# Fitting a minibinder to a C-methyltransferase domain-containing protein

How do you cover a surface that is both greasy and charged? That is the problem posed by our target, a C-methyltransferase domain-containing protein. Its site, built from helices and nearby loops, mixes aromatic and aliphatic side chains with arginines, lysines and polar groups. Covering these strips away their water, so a binder has to offer something suitable in exchange.

Here is the target: MKPSIYSTFGRNVRRAKAELSEFITDQIKNGKTVYVYGASTRGNTILQYCRLDHRLIKKATDANPEKWGLRTPGTEIPIVSKEEARRDNPDFFLVLPHHFLKEITREEEKYLESGGKFIVPLPRFQVLETN

And here is our starting minibinder, 63 residues long: VLFFDIDVDEATLDELLEILFSYELFFELNGETVDEELYDRIEREFNRIYRAYYRRRGLFFDV

Here is the predicted structure of the unmutated complex.
């Protein structure tokens, strides 16, 4: 093991986990709703590491119809269509596929204009809104 | 870039998750600038650890 490298990078990683987990837990405590946006293989690692499961996040949406009706591995969050997720109108979408953030922002323009917000966990924790 | 010399059967599950998240952060910060050979090496390491984690948890790959 390389203690000096692991310690430095490990602290940054653990801080990112804490920021995300604390923000989401606080919003849930305050009666806000958070849904996952994008149920990808790599995004599921984030959910498990941050201990964000079905008790905190009630639905995940994904564009792939083959995933609808399934659950996220390890966290057991039901996966639904984008149409269902939009109808539920959560206070936040946790956007896991951040490489596509610009496209997702355009696609979900109405959600954002109506007061919805994005939580973006990587590369730095951010909350995005139109205003 | 960090390559962990880790025994995937002896490490704790939390250690495996932390390594996987570290690789996600690396890809997000550096994926556009890292050369293809290094990227492929890190991706192979990610997949090795990912498979070990899911095997040890008894989880299904890909939802």
């Amino acid at each position: 093991m390389k203690p000096s490298i692991y310690s430095t990078f490990g602290r940054n990683v653990r801080r990112a986990k804490a920021e995300l987990s604390e923000f989401i837990t606080d919003q849930i405590k305050n009666g806000k709703t958070v849904y996952v946006y994008g149920a990808s293989t790599r995004g599921n690692t984030i959910l498990q590491y941050c201990r964000l499961d079905h008790r905190l996040i009630k639905k995940a949406t994904d564009a792939n119809p083959e995933k609808w009706g399934l659950r996220t591995p390890g966290t057991e969050i039901p996966i639904v269509s984008k149409e269902e997720a939009r109808r539920d109108n959560p206070d936040f979408f946790l956007v896991l596929p951040h490489h596509f953030l610009k496209e997702i922002t355009r696609e979900e323009e109405k959600y954002l204009e109506s007061g919805g917000k994005f939580i973006v966990p990587l590369p730095r924790f951010q909350v995005l809104e139109t205003n | 870039v960090l390559f962990f010399d880790i025994d995937v059967d002896e490490a704790t599950l939390d250690e495996l998750l932390e390594i996987l998240f570290s690789y996600e952060l690396f890809f997000e910060l550096n994926g556009e600038t890292v050369d293809e050979e290094l990227y492929d090496r890190i991706e192979r390491e990610f997949n090795r650890i990912y498979r070990a984690y899911y095997r040890r948890r008894g989880l299904f790959f890909d939802v």

Every structure and binding outcome you will meet comes from a computer prediction, and none has been measured. The binder presents two helices, with a loop at either end of the chain. Mutations always refer to the binder, and each design is built on and compared with the best so far, the incumbent.

## Along the first helix

We begin with E24Q. The glutamate, on the binder's first helix, lies against target R42 and forms a salt bridge with it. The predicted grip of the E24Q variant on the target tightens, making it the incumbent. The glutamine hydrogen bonds to target T45, which binder Y50 now touches too. An amide can donate as well as accept hydrogen bonds and is cheaper to bury than a carboxylate, which may outweigh the lost salt bridge.

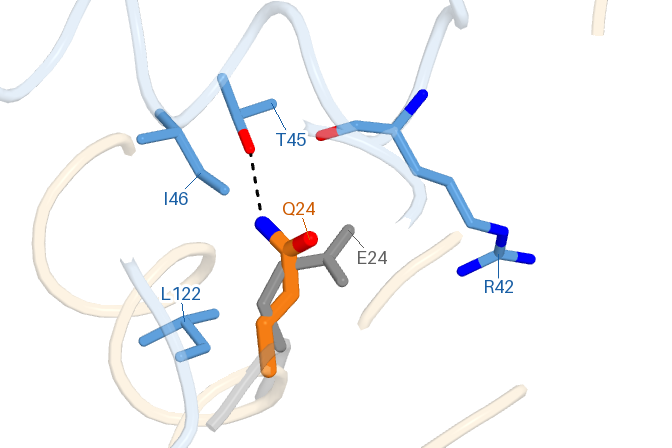
E24Q beside target R42, T45, I46 and L122, with the old side chain in gray, the new one in orange and target residues in blue. Throughout, dashed lines are the polar contacts of just the one model drawn; the text goes by what most predictions agree on, which may be fewer bonds.

Next comes I19L+S22A, on the same helix. The isoleucine has no consistent contact with the target, and the serine only grazes target F9 and V13. Given the pair, modelled binding rises, and both are carried forward. The alanine rests on target V13, binder L20 gains contact with target T45, and the new leucine stays out of contact. Alanine suits both a helix and a nonpolar neighbour, but we cannot divide the credit between the two mutations.

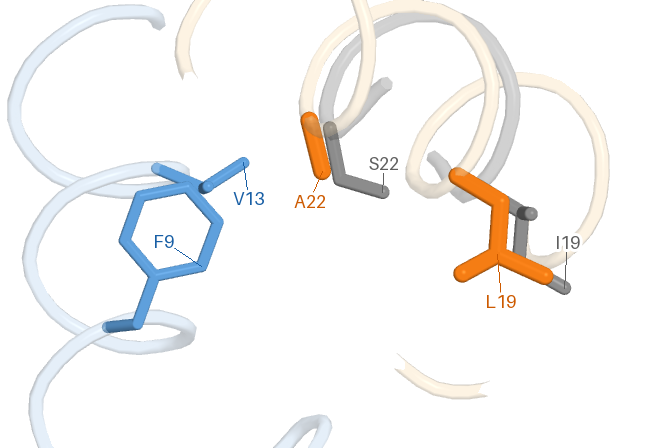
I19L+S22A, shown with target F9 and V13.

Now take Q24E, which restores the glutamate. The incumbent's glutamine touches target R42 and I46 and hydrogen bonds to target T45. Due to Q24E, the predicted interaction is severely undermined, so glutamine stays. The glutamate only leans on R42, this time without a salt bridge. A nearby arginine evidently does not guarantee that an acid will fit.

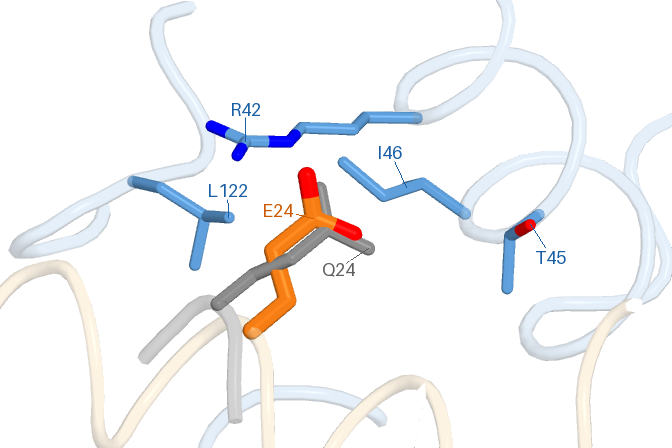
Q24E with target R42, T45, I46 and L122.

With E18F, we replace a first-helix glutamate that sits against target Y49 and hydrogen bonds to it. The computed grip loosens sharply. The binder no longer has a reliable placement, so we have no new contacts to read. Losing the polar partner for the tyrosine may matter, as may the bulk of the ring.

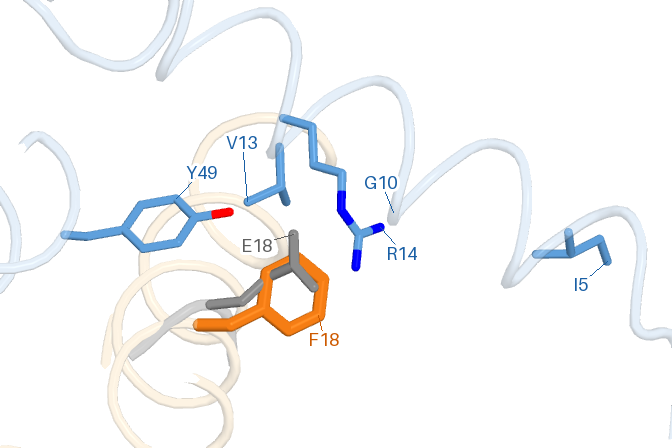
E18F amid target I5, V13, R14 and Y49.

Farther along the helix is E28A. This glutamate hydrogen bonds to target H98 and H99 and also touches target L122 and P123. Predicted binding, given E28A, rises, and we have a new incumbent. The alanine fits against H98 and P123. Binder Q24 gains a hydrogen bond to the backbone of target R42, while binder R57 loses one to target Q48. Perhaps the histidine bonds never repaid the cost of holding a charge beside leucine and proline.

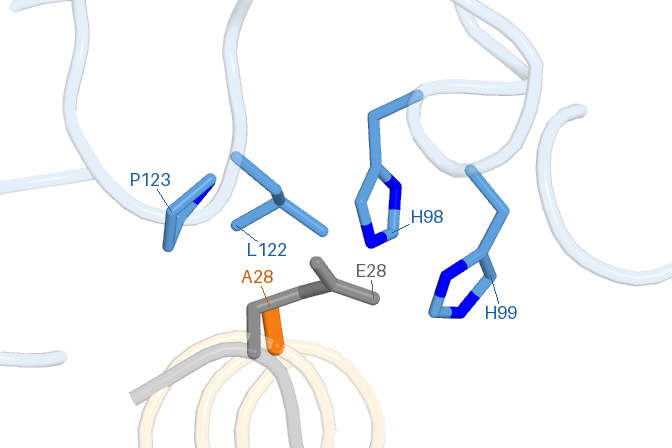
E28A beside target H98, H99, L122 and P123.

E18D shortens a side chain by one carbon. In the current incumbent, that glutamate touches target I5, R14 and Y49, with a salt bridge to R14. Due to E18D, the modelled interaction is undermined, and we keep glutamate. Aspartate touches and hydrogen bonds to Y49 but loses I5 and R14. The charge is the same, so reach is the likely difference.

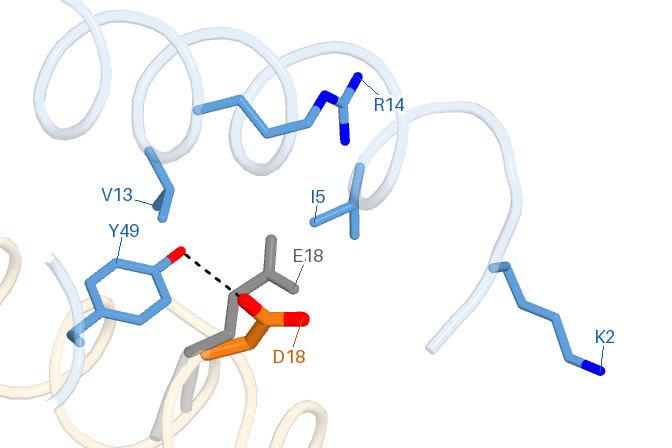
E18D with target I5, R14 and Y49.

## The second helix and its trailing loop

L59W enlarges a leucine in the binder's trailing loop that rests on target G74. The variant's predicted grip loosens, and the incumbent stands. Tryptophan spreads across target Q48, P73 and G74, while at the other end of the binder L2 leaves target F9. The contacts do not clearly explain the result, but covering more surface is not enough.

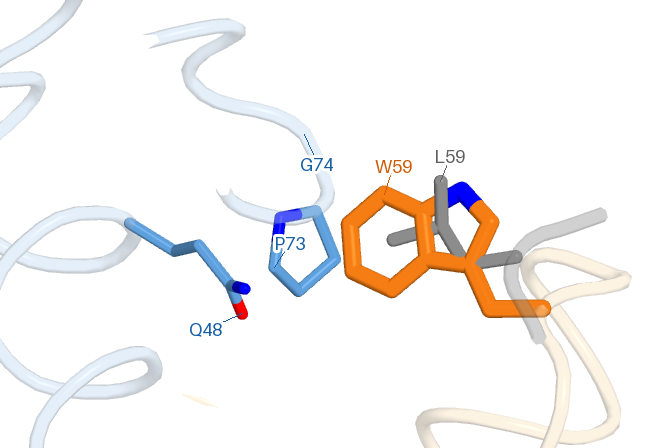
L59W near target Q48, P73 and G74.

On the second helix, Y50H replaces a tyrosine lying across target T41 and T45. Computed binding drops steeply, and the mutation is discarded. The histidine hydrogen bonds to target Q48 instead, and the whole binder shifts. Binder Y39 and D40 engage target R42, while binder F46 leaves it and binder Y54 leaves target P73. A smaller, more polar ring may be a poor cover for the threonine methyl groups.

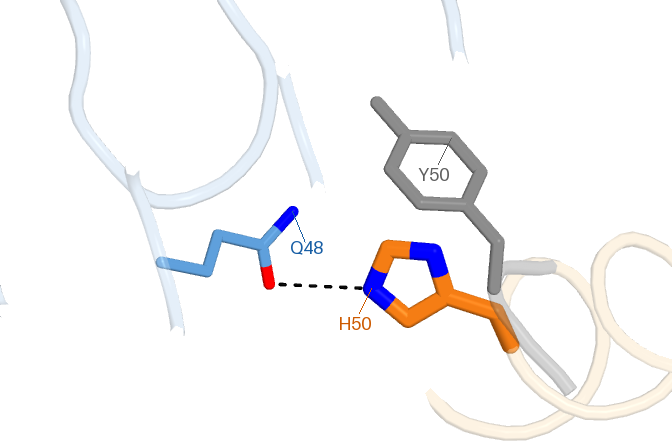
Y50H near target Q48, with the old binder superimposed on the new pose.

## The nonpolar face of the first helix and its leading loop

L20A trims a first-helix leucine that contacts target T45. Due to L20A, the predicted interaction is undermined, so leucine remains. Alanine still touches T45, but neighbouring contacts rearrange: binder L17 gains that threonine, binder Y50 loses it, and binder Q24 stops packing against target R42. The leucine probably fills space that helps hold its neighbours in position.

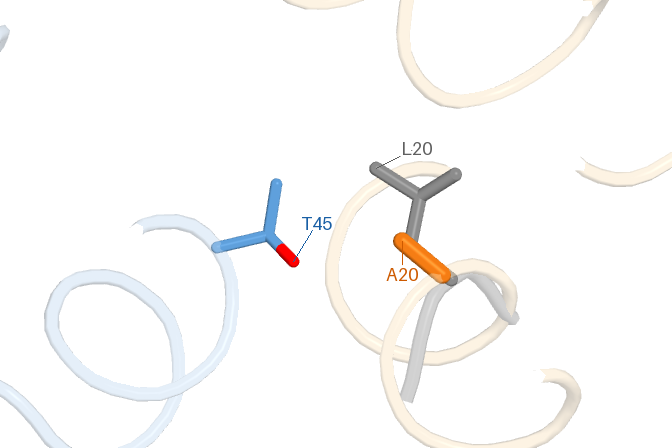
L20A against target T45.

One turn away, L17Q changes a leucine nestled against target Q48 and Y49. The modelled grip loosens, and again we keep the incumbent. Glutamine retains contact with Y49 and hydrogen bonds to the backbone of Q48. That bond apparently does not make up for the leucine's nonpolar packing.

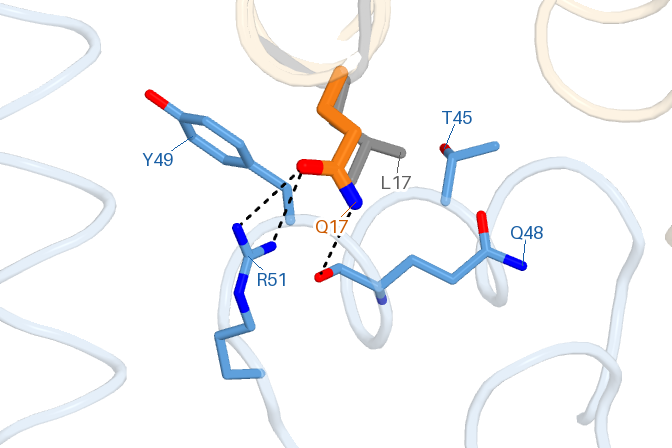
L17Q among target T45, Q48, Y49 and R51.

L2P+I6V alters the binder's leading loop, where the leucine touches target F9 and the isoleucine has no lasting target contact. Given these mutations, predicted binding stays about level, and neither is adopted. Neither new residue holds on to the target, which suggests that this loop's contact with F9 is dispensable.

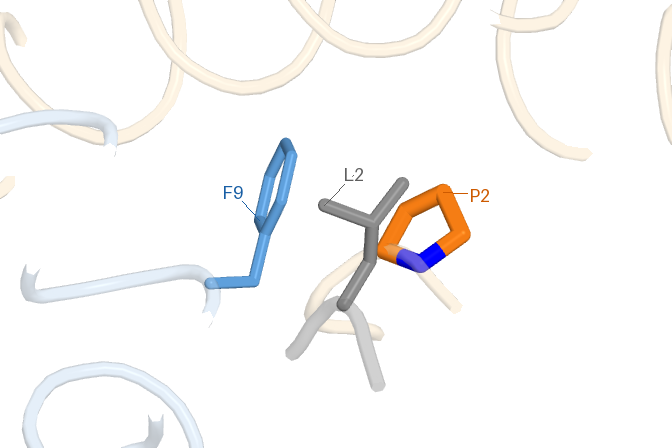
L2P, shown with target F9.

Back on the first helix, L25I changes the shape of a leucine that spans target F9, V13, L122 and P123. The computed interaction is essentially undisturbed, and the incumbent stays. Isoleucine keeps only L122, but binder A22 picks up target F9 and binder F21 reaches target K17. The neighbours may be compensating.

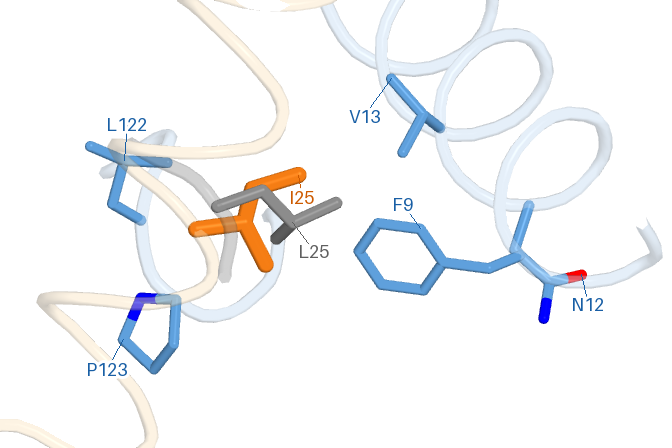
L25I with target F9, V13, L122 and P123.

## Across target T41 and T45

Consider Y50I+L59W. The binder's tyrosine covers target T41 and T45, and its leucine touches target G74. The predicted grip neither tightens nor loosens appreciably, so the pair is set aside. Isoleucine contacts both threonines and target R42, and tryptophan again covers target Q48, P73 and G74. Since L59W alone is unfavourable, Y50I seems to offset it, perhaps helped by binder L17 and Y53 settling onto T45.

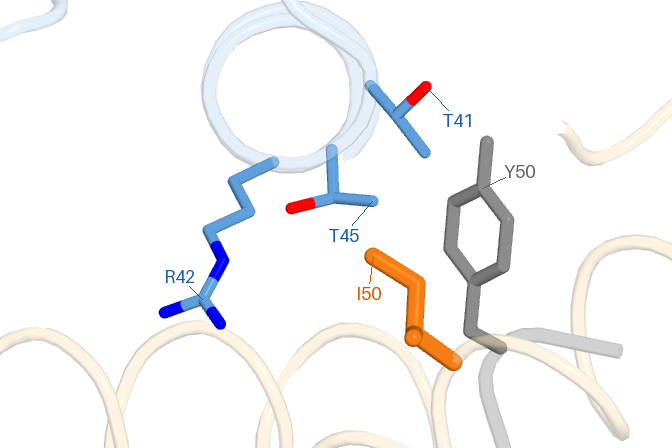
Y50I beside target T41, R42 and T45.

D35S+Y50I pairs the same replacement of the threonine-covering tyrosine with a mutation between the binder's helices, at an aspartate with no persistent target contact. Modelled binding stays roughly level, leaving the incumbent in place. Serine makes no steady contact either, while isoleucine again meets target T41, R42 and T45. Set beside histidine, these two designs suggest that position 50 needs nonpolar coverage more than it needs a ring, though Y50I is never tested alone.

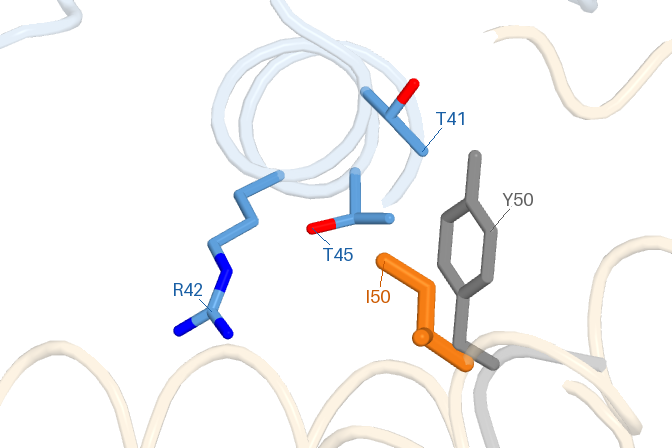
Y50I from D35S+Y50I, with target T41, R42 and T45.

## Around target Q48, Y49 and the amino terminus

E18V returns us to the binder glutamate that touches target I5 and Y49 and pairs with target R14. Due to E18V, the predicted interaction is badly undermined, and the mutation is dropped. No dependable binding pose emerges. Since a large nonpolar residue, a small one and a shorter acid all fare worse, we can infer that both charge and length matter here.

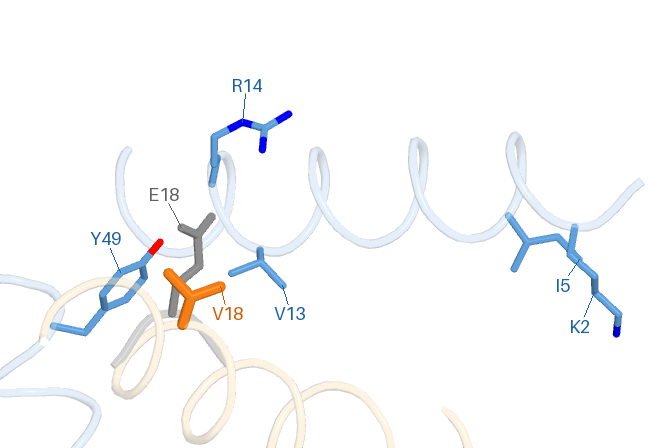
E18V amid target I5, V13, R14 and Y49.

E15Q neutralizes a first-helix glutamate whose only contact is with target K2. The computed grip loosens greatly, so the glutamate stays. Glutamine finds no steady partner and the binder shifts, with binder E36 replacing binder E43 in a salt bridge to target R42, and binder Q24 leaving target I46. Attraction to this lysine-rich, arginine-rich surface may help orient the helix, although one modest contact hardly explains so large an effect.

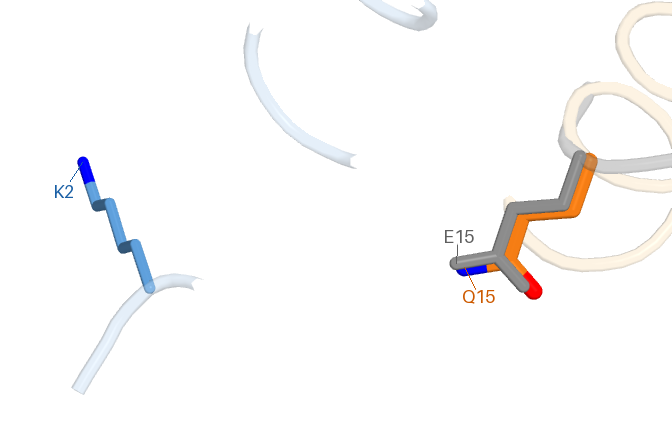
E15Q near target K2.

F21W enlarges the first-helix phenylalanine seated among target V13, A16, I46, Y49 and L122. Given F21W, predicted binding drops, and we retain phenylalanine. Tryptophan keeps all those partners and adds target K17 and C50. But binder A22 and L25 lose target V13, and binder Q24 loses target I46. The larger ring probably wedges its neighbours away from the surface.

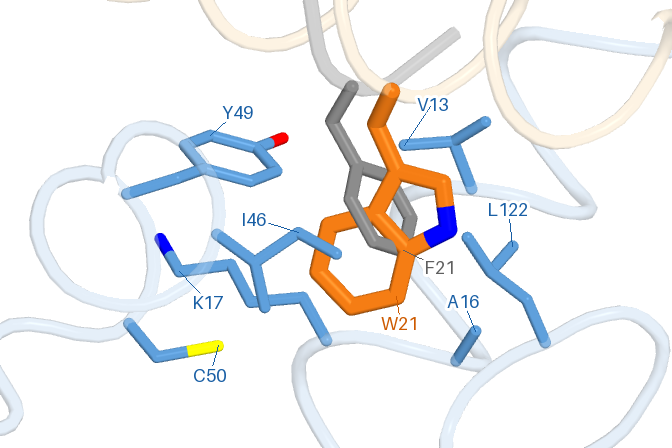
F21W among target V13, A16, K17, I46, Y49, C50 and L122.

Y53V+D62E changes a second-helix tyrosine lying on target Q48 and a trailing-loop aspartate with no stable target contact. The modelled interaction is largely undisturbed, and the incumbent holds. Valine only brushes Q48, and the glutamate stays out of contact. Binder R57 takes over from binder Y54 in hydrogen bonding to Q48, and binder L59 leaves target G74. This edge seems able to exchange one partner for another.

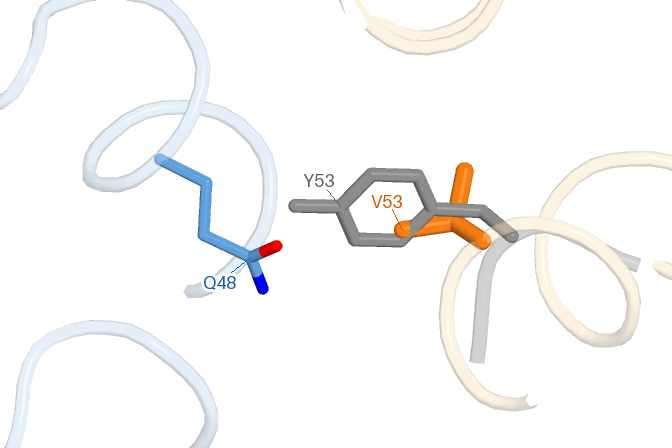
Y53V beside target Q48.

## The whole interface

The best design overall is the one reached with E28A, carrying I19L+S22A+E24Q+E28A. It is predicted to bind far better than the starting design, and its interface is modelled with confidence.

Its sequence is: VLFFDIDVDEATLDELLELLFAYQLFFALNGETVDEELYDRIEREFNRIYRAYYRRRGLFFDV

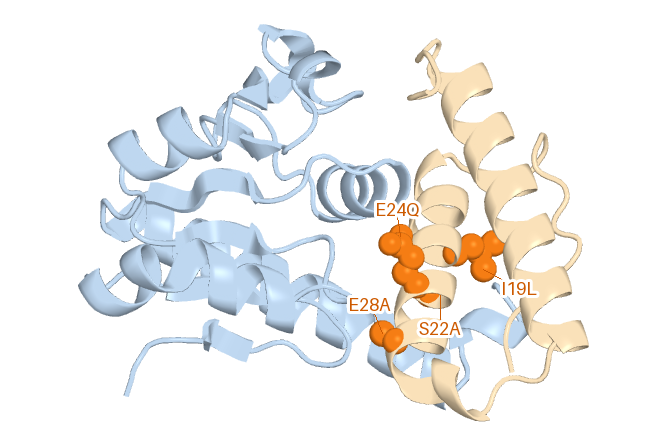
The final complex, with the target in pale blue, the binder in pale orange and the side chains that differ from the start as orange spheres.

So what does this target want? The predictions favor a closely fitted nonpolar core on the binder's first helix. That means phenylalanine at 21 in the pocket around target V13, I46 and Y49, leucine at 17 against target Q48 and Y49, and leucine at 20 over target T45. Binder position 25 accepts leucine or isoleucine. On the second helix, position 50 should cover the target's threonines, with tyrosine or, apparently, isoleucine.

They also favor carefully placed charge. Keep glutamate at binder position 18, long enough to reach target R14, and at 15, near target K2. Use neutral glutamine at binder position 24, where it bonds to target T45 and the backbone of target R42, and alanine at 28, against target H98 and P123. Alanine at 22 fits against target V13, though its benefit is seen only together with I19L. Binder positions 2, 6, 35, 53 and 62 look more tolerant in the pairs tried.

What the predictions disfavor is an acid at binder position 24 or 28, a shorter or uncharged replacement for the glutamate at 18, and loss of the charge at 15. Avoid, too, glutamine at 17, histidine at 50, alanine at 20, and tryptophan at 21 or, on its own, at 59. At this site, an extra contact or hydrogen bond is expected to help only if the rest of the binder stays well seated.